Editing a nanobody against a DUF1801 domain-containing protein

The target was a DUF1801 domain-containing protein from Flavobacteriaceae.

Target sequence: MDNSKKVETYFQENHLFKEGIATLRNLAHKTEATETFKWHAPVYTINNKNVFWIARFKNHFGLGFFNGVLLSDPKKVLENAQEGKTFAMRHWKFTKNDEIDEEGVLSYMLEALENQKKGIDAKALRK

Starting nanobody, numbered sequentially along the chain: EVQLVESGGGLVQPGGSLRLSCAASGRTIKDYLMGWFRQAPGQEREFVALIRRKGDNADYSDSAKGRFTISRDNAKNTVYLQMNSLKPEDTGVYFCAALDITKSQKVYWGQGTQVTVSS

Structure prediction before any mutation:
Amino acid sequence: MDNSKKVETYFQENHLFKEGIATLRNLAHKTEATETFKWHAPVYTINNKNVFWIARFKNHFGLGFFNGVLLSDPKKVLENAQEGKTFAMRHWKFTKNDEIDEEGVLSYMLEALENQKKGIDAKALRK
Amino acid sequence: EVQLVESGGGLVQPGGSLRLSCAASGRTIKDYLMGWFRQAPGQEREFVALIRRKGDNADYSDSAKGRFTISRDNAKNTVYLQMNSLKPEDTGVYFCAALDITKSQKVYWGQGTQVTVSS
């Protein structure tokens, strides 16, 4: 199954958060990101670099930003992935299909894409 | 371009507190992502805390969360790390860092200040 089919299967599967992740996908489609499939989830790239992913879980769904530490996060919604296990990745979690701040989410996606296009990378903080 | 000088380190007993300062010169810190990192002998440098340039939005490592507070005073061009409930495992050299999040991607480091937590 190619990545396009894996993505469609992921979003079409019956799930508690099917509507929520569909909303996030629609927002991602308003950006210039390329949709692909990695690590069993939809992943969004620009210039072949990972920028964010969309995923659903038993009790929540949301987005992960691979270089989320670099986002300005004016709404203070980003959480550290794996309780600080990763330096750069940050998550925006939702627990209800109808709680998505669409304008806010789109703004975060656009900032993350702009950072990636400029070549800004959290690895700079590790040197 | 920007130069960073840490101070406020020292010897403190377990459970004690220290306040680290990072004084910047050459450029104003309001336009930088500012952070604190630490390094124990024989260990890799590890993330402790950062503060984003907009407002007081801060992020912490698991080991720092709940005990340490990063803050900035743009008028004094200084970043602080308030460290409470210190433990022996907090021992190390603490470095201030500034990341220009525009186009340069350059990170500026201070020379560090020693923190020792021992009875």

Nothing was measured: every structure and every effect on binding was predicted by a model.

With I101F in CDR3, the binder was predicted to hold the target far more firmly. Ile101 had only grazed the target's Ile120, whereas Phe101 packed against both Ile120 and Leu70. The larger aromatic ring probably bridged these two hydrophobic side chains. This design became the baseline.

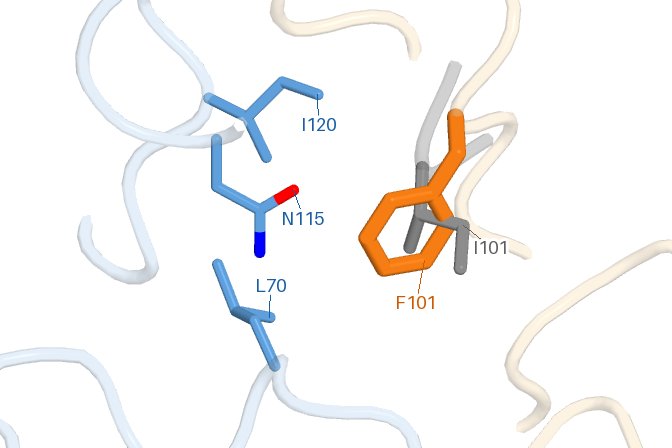
I101F, with the old side chain in gray, the new one in orange and the target's Leu70, Asn115 and Ile120 in blue. Throughout, dashed lines are the polar contacts of just the one model drawn; the text follows the consensus of the predictions, so the two can differ.

The S104N design, also edited in CDR3, was indistinguishable from the baseline in predicted binding. Neither small polar side chain made a lasting contact with the target, and the baseline was kept.

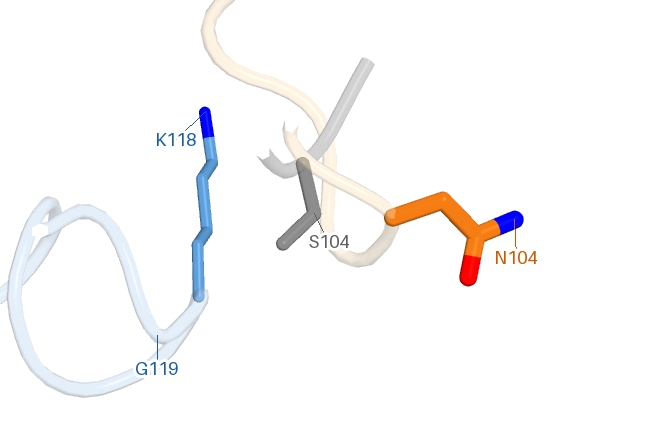
S104N near the target's Lys118 and Gly119.

Binding was computed for R52K in CDR2, which hurt it badly. Like arginine, lysine hydrogen-bonded to the backbone of the target's Val69 and Leu71 and packed against Ser72, but the binder's Asp56 lost its salt bridge to the target's Lys76. These contacts hardly explained so large a drop, although arginine's broad guanidinium group may have suited the backbone better than a single amine. Arg52 stayed.

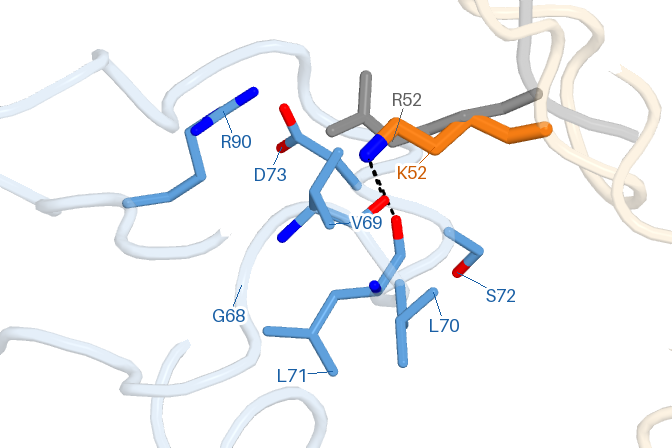
R52K beside the target's Gly68 to Asp73 and Arg90.

With D56F in CDR2 and L99A in CDR3, the modelled binder held the target far less firmly, and no reliable pose emerged. Asp56 had paired with the target's Lys76, and Leu99 had rested on its Leu125. Losing either the charge or the hydrophobic bulk could have been responsible. Neither edit was kept.

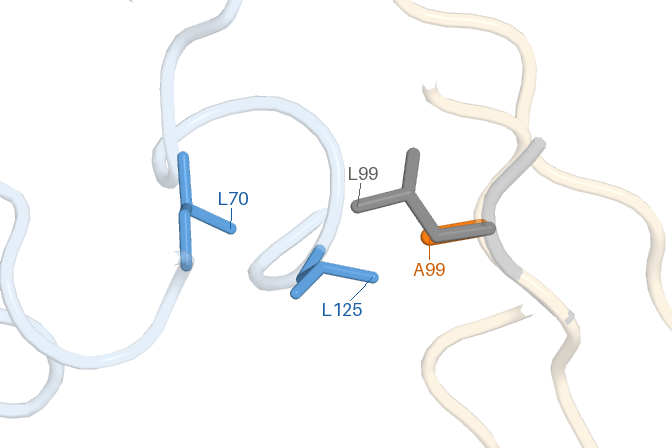
L99A with the target's Leu70 and Leu125.

The Q105G design, edited in CDR3, was superior to the baseline in predicted binding. Gln105 had only brushed the target's Gly119, and Gly105 lay lightly against Ile120 and Ala124. Removing a long, little-used side chain may have let the loop settle more comfortably. This design became the baseline.

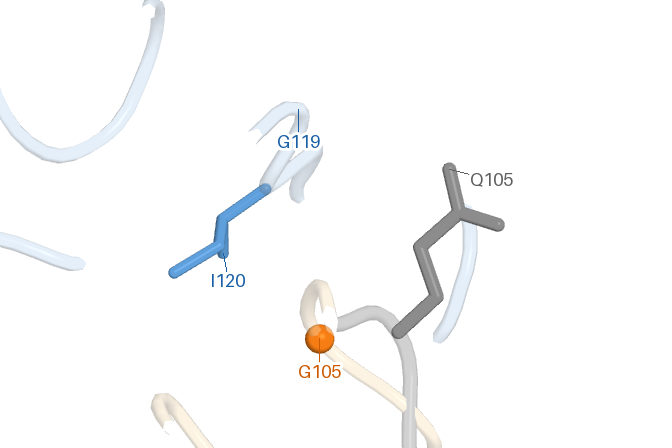
Q105G near the target's Gly119 and Ile120.

Binding was modelled for R52Y, which weakened it greatly and left no dependable pose. A rigid phenol ring presumably could not reproduce arginine's hydrogen bonds to the backbone of the target's Val69 and Leu71. The baseline was unchanged.

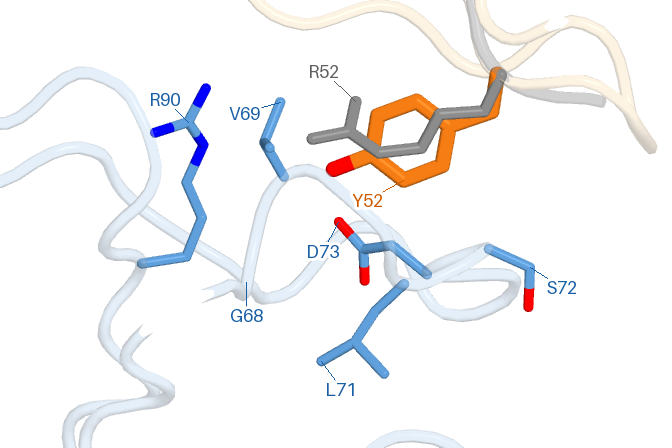
R52Y with the target's Gly68, Val69, Leu71, Ser72, Asp73 and Arg90.

With N57V in CDR2 and S104N together, the binder was expected to hold the target more firmly. Val57 gave up asparagine's hydrogen bonds to the backbone of the target's Ser72 and Asp73 but still packed against Lys76. Asn104 lost a bond that serine made in this baseline to the target's Lys118 backbone. Meanwhile, the binder's Arg52 gained a hydrogen bond to the target's Gly68 backbone and packing against Val69, which may have outweighed the losses. The earlier neutrality of S104N pointed toward N57V, but that comparison used a different baseline. Both edits were carried forward.

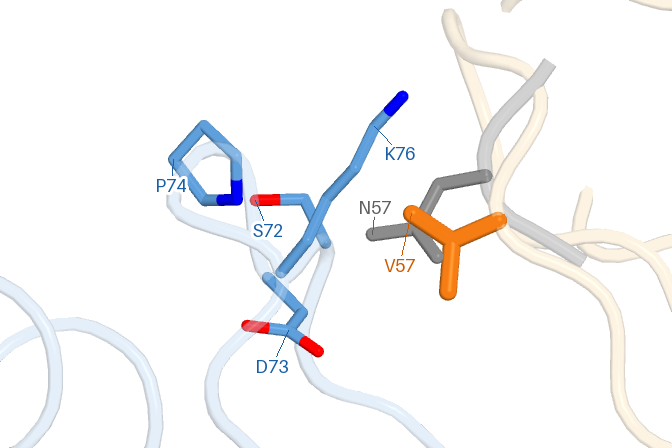
N57V beside the target's Ser72, Asp73, Pro74 and Lys76.

The N104T design was inferior to the baseline in computed binding. Asn104 had skimmed the target's Lys118, Gly119 and Ile120, and threonine skimmed only the first two. Such faint contacts explained little, though a branched side chain may have suited the loop less well. Asn104 was retained.

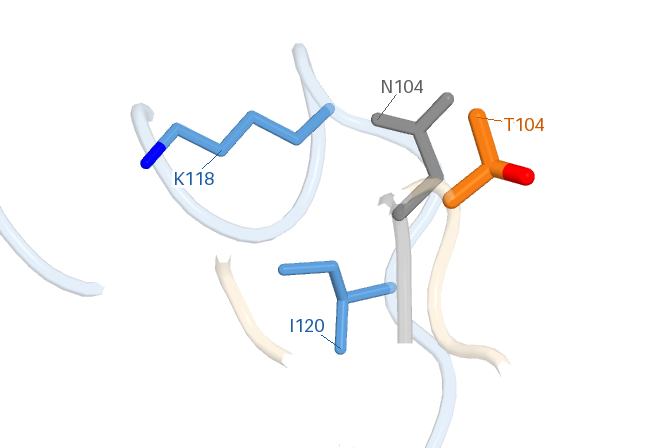
N104T near the target's Lys118 and Ile120.

Binding was predicted for L33I in CDR1, L50N in CDR2 and F101L, which together hurt it severely and gave no trustworthy pose. Leu33 had packed on the target's Leu70, Leu50 on Phe87, and Phe101 on Leu70, Asn115 and Ile120. Three hydrophobic contact residues were reshaped, made polar or shrunk at once, so no single edit could be blamed. All were discarded.

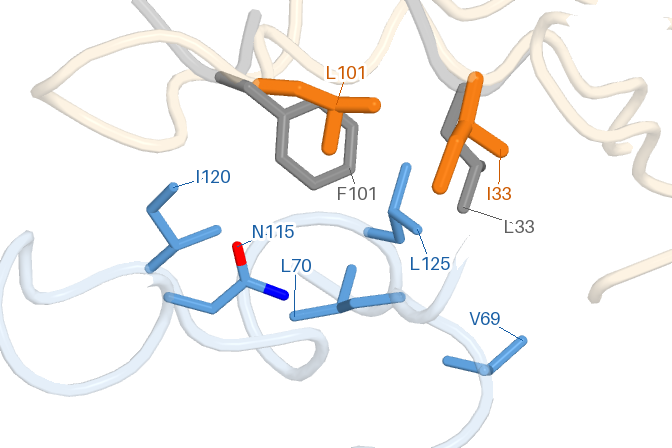
F101L and L33I, laid onto the earlier design's pose, with the target's Val69, Leu70, Asn115, Ile120 and Leu125.

With M34V in CDR1 and K54G in CDR2, the binder was predicted to hold the target less firmly. Neither position touched the target steadily, before or after. Yet the binder's Leu33 lost its packing on the target's Leu70, and Arg52 lost its contacts with the Gly68 backbone and its packing on Val69. One or both edits probably shifted the loops bearing these neighbors. The baseline stood.

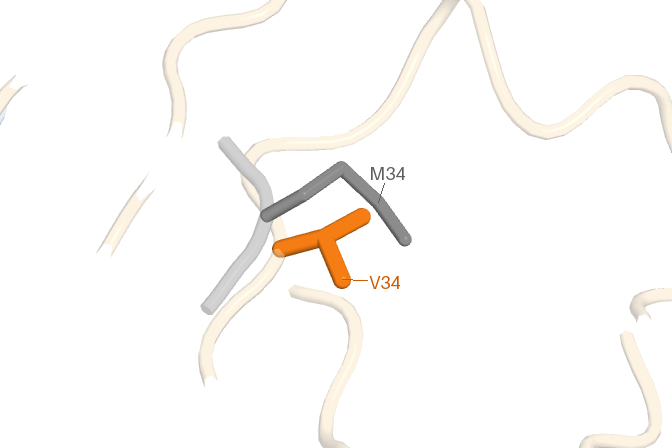
M34V, with no target residue close enough to be drawn.

The L99Y design was far inferior to the baseline in modelled binding. Tyrosine kept leucine's packing on the target's Leu70 and Leu125, reached Ile120 and hydrogen-bonded to the Asp121 backbone. Elsewhere, however, the binder's Leu50 left the target's Phe87, and the binder's Arg53 and Asp56 lost their salt bridges to the target's Glu111 and Lys76. The larger ring seemed to gain local contacts by displacing the rest of the binder. Leu99 stayed.

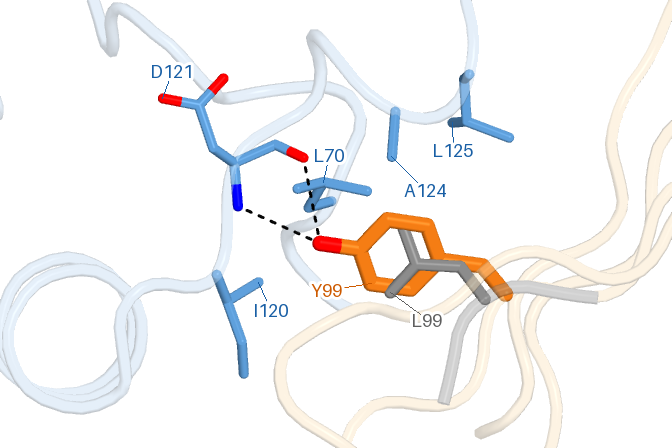
L99Y among the target's Leu70, Ile120, Asp121, Ala124 and Leu125.

Binding was computed for M34V with G55S in CDR2 and T102D in CDR3, which together helped it. None of the old residues had made steady contact, and Val34 still made none. Ser55 hydrogen-bonded to the target's Ser72 backbone, and Asp102 just reached its oppositely charged Lys118. The binder's Leu50 and Leu99 gained packing on the target's Val69 and Ile120, and framework Asp62 formed a salt bridge to the target's Lys85. The binder's Asp56 and Trp109 lost their contacts with the target's Lys76 and Leu125, respectively. The credit could not be divided, and all three edits entered the baseline.

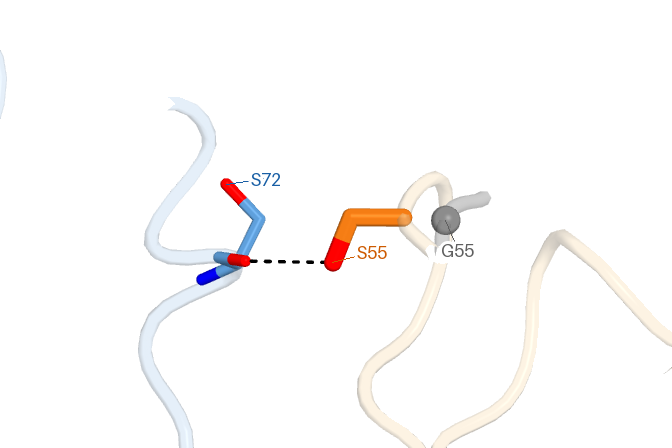
G55S beside the target's Ser72.

With V57F, the binder was expected to hold the target far less firmly. Phenylalanine packed on the target's Asp73 and Lys76 just as valine had. However, the binder's framework Arg45 lost a hydrogen bond to the target's Lys127 backbone, and Asp62 lost its salt bridge to Lys85. The bulky ring may have tilted the binder without finding new partners. Val57 was kept.

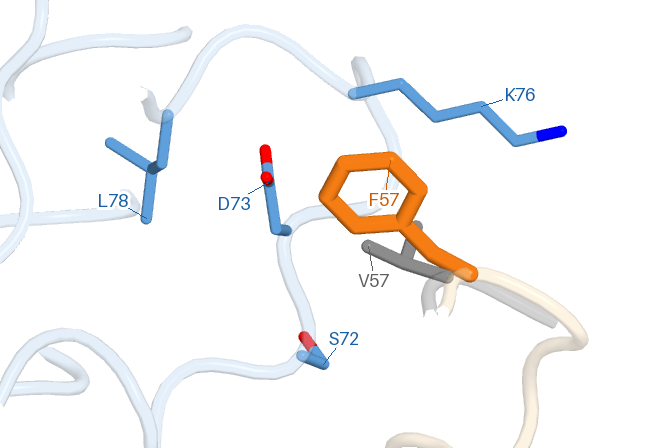
V57F with the target's Ser72, Asp73, Lys76 and Leu78.

The F101M design was far inferior to the baseline in predicted binding. Methionine still met the target's Leu70 and Ile120 but no longer Asn115. The binder's Leu99 also lost the target's Ile120, and the Asp62 salt bridge broke. A flexible chain probably filled this site less well than a flat ring, and Phe101 remained.

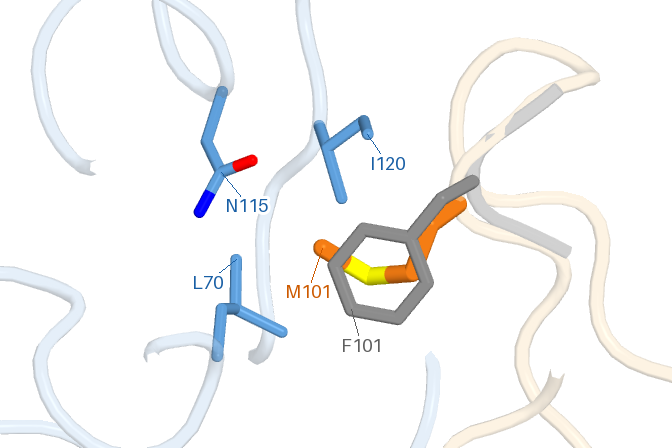
F101M with the target's Leu70, Asn115 and Ile120.

Binding was modelled for Y32L and L33A in CDR1 with N104G, which together hurt it. Position 32 made no steady contact either way, and Gly104 skimmed the same residues as asparagine. Ala33 barely reached the target's Leu70, on which leucine had packed. The binder's Leu50 also left the target's Phe87, and Arg53 and Asp62 lost their salt bridges. Shortening Leu33 was a plausible cause but was not tested alone. The edits were dropped.

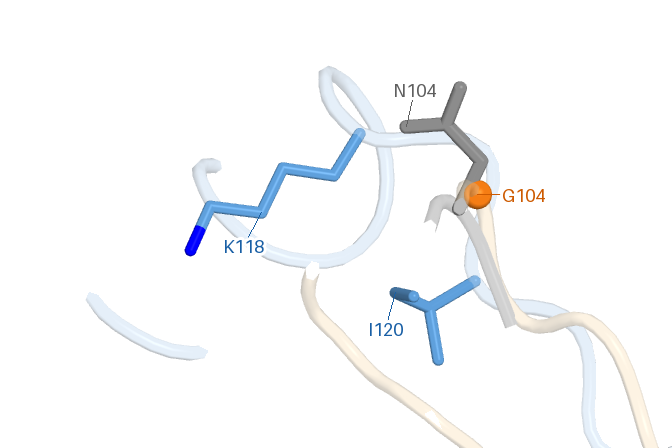
N104G near the target's Lys118 and Ile120.

The best design carried M34V, G55S, N57V, I101F, T102D, S104N and Q105G. It had a confidently modelled interface and was predicted to bind far better than the starting nanobody.

Final sequence: EVQLVESGGGLVQPGGSLRLSCAASGRTIKDYLVGWFRQAPGQEREFVALIRRKSDVADYSDSAKGRFTISRDNAKNTVYLQMNSLKPEDTGVYFCAALDFDKNGKVYWGQGTQVTVSS

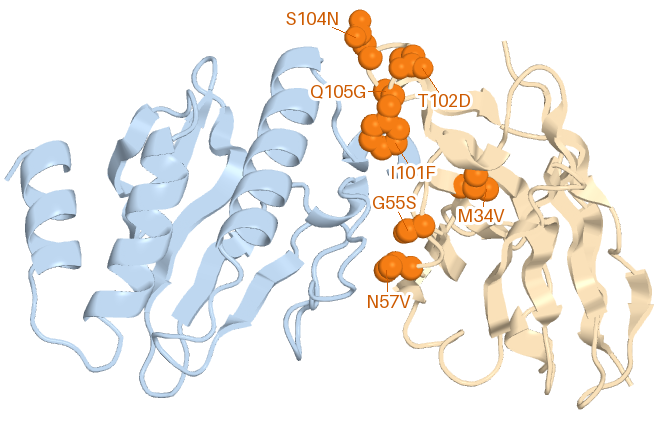
The final complex, with the target in pale blue, the binder in pale orange and side chains that differ from the start as orange spheres.

Against this target, the predictions favor well-fitted hydrophobic side chains over its Leu70, Ile120 and Leu125: on the binder, an aromatic ring at 101 and leucines at 33 and 99, supported by Phe37 and Val107. The binder's Phe47 and Leu50 cover the target's Phe87. Along the target's Gly68 to Lys76, the predictions favor arginine at binder position 52 for backbone hydrogen bonds and a compact residue at 57, with Ser55 adding a further bond. Glycine suits binder position 105, and the binder's Arg53, Asp59 and Asp62 complement the target's Glu111, Arg90 and Lys85. The predictions argue against replacing Arg52 with lysine or tyrosine, placing aromatic bulk at 57 or 99, or giving up the ring at 101, since even an edit that preserves or adds local contacts can cost the fit elsewhere.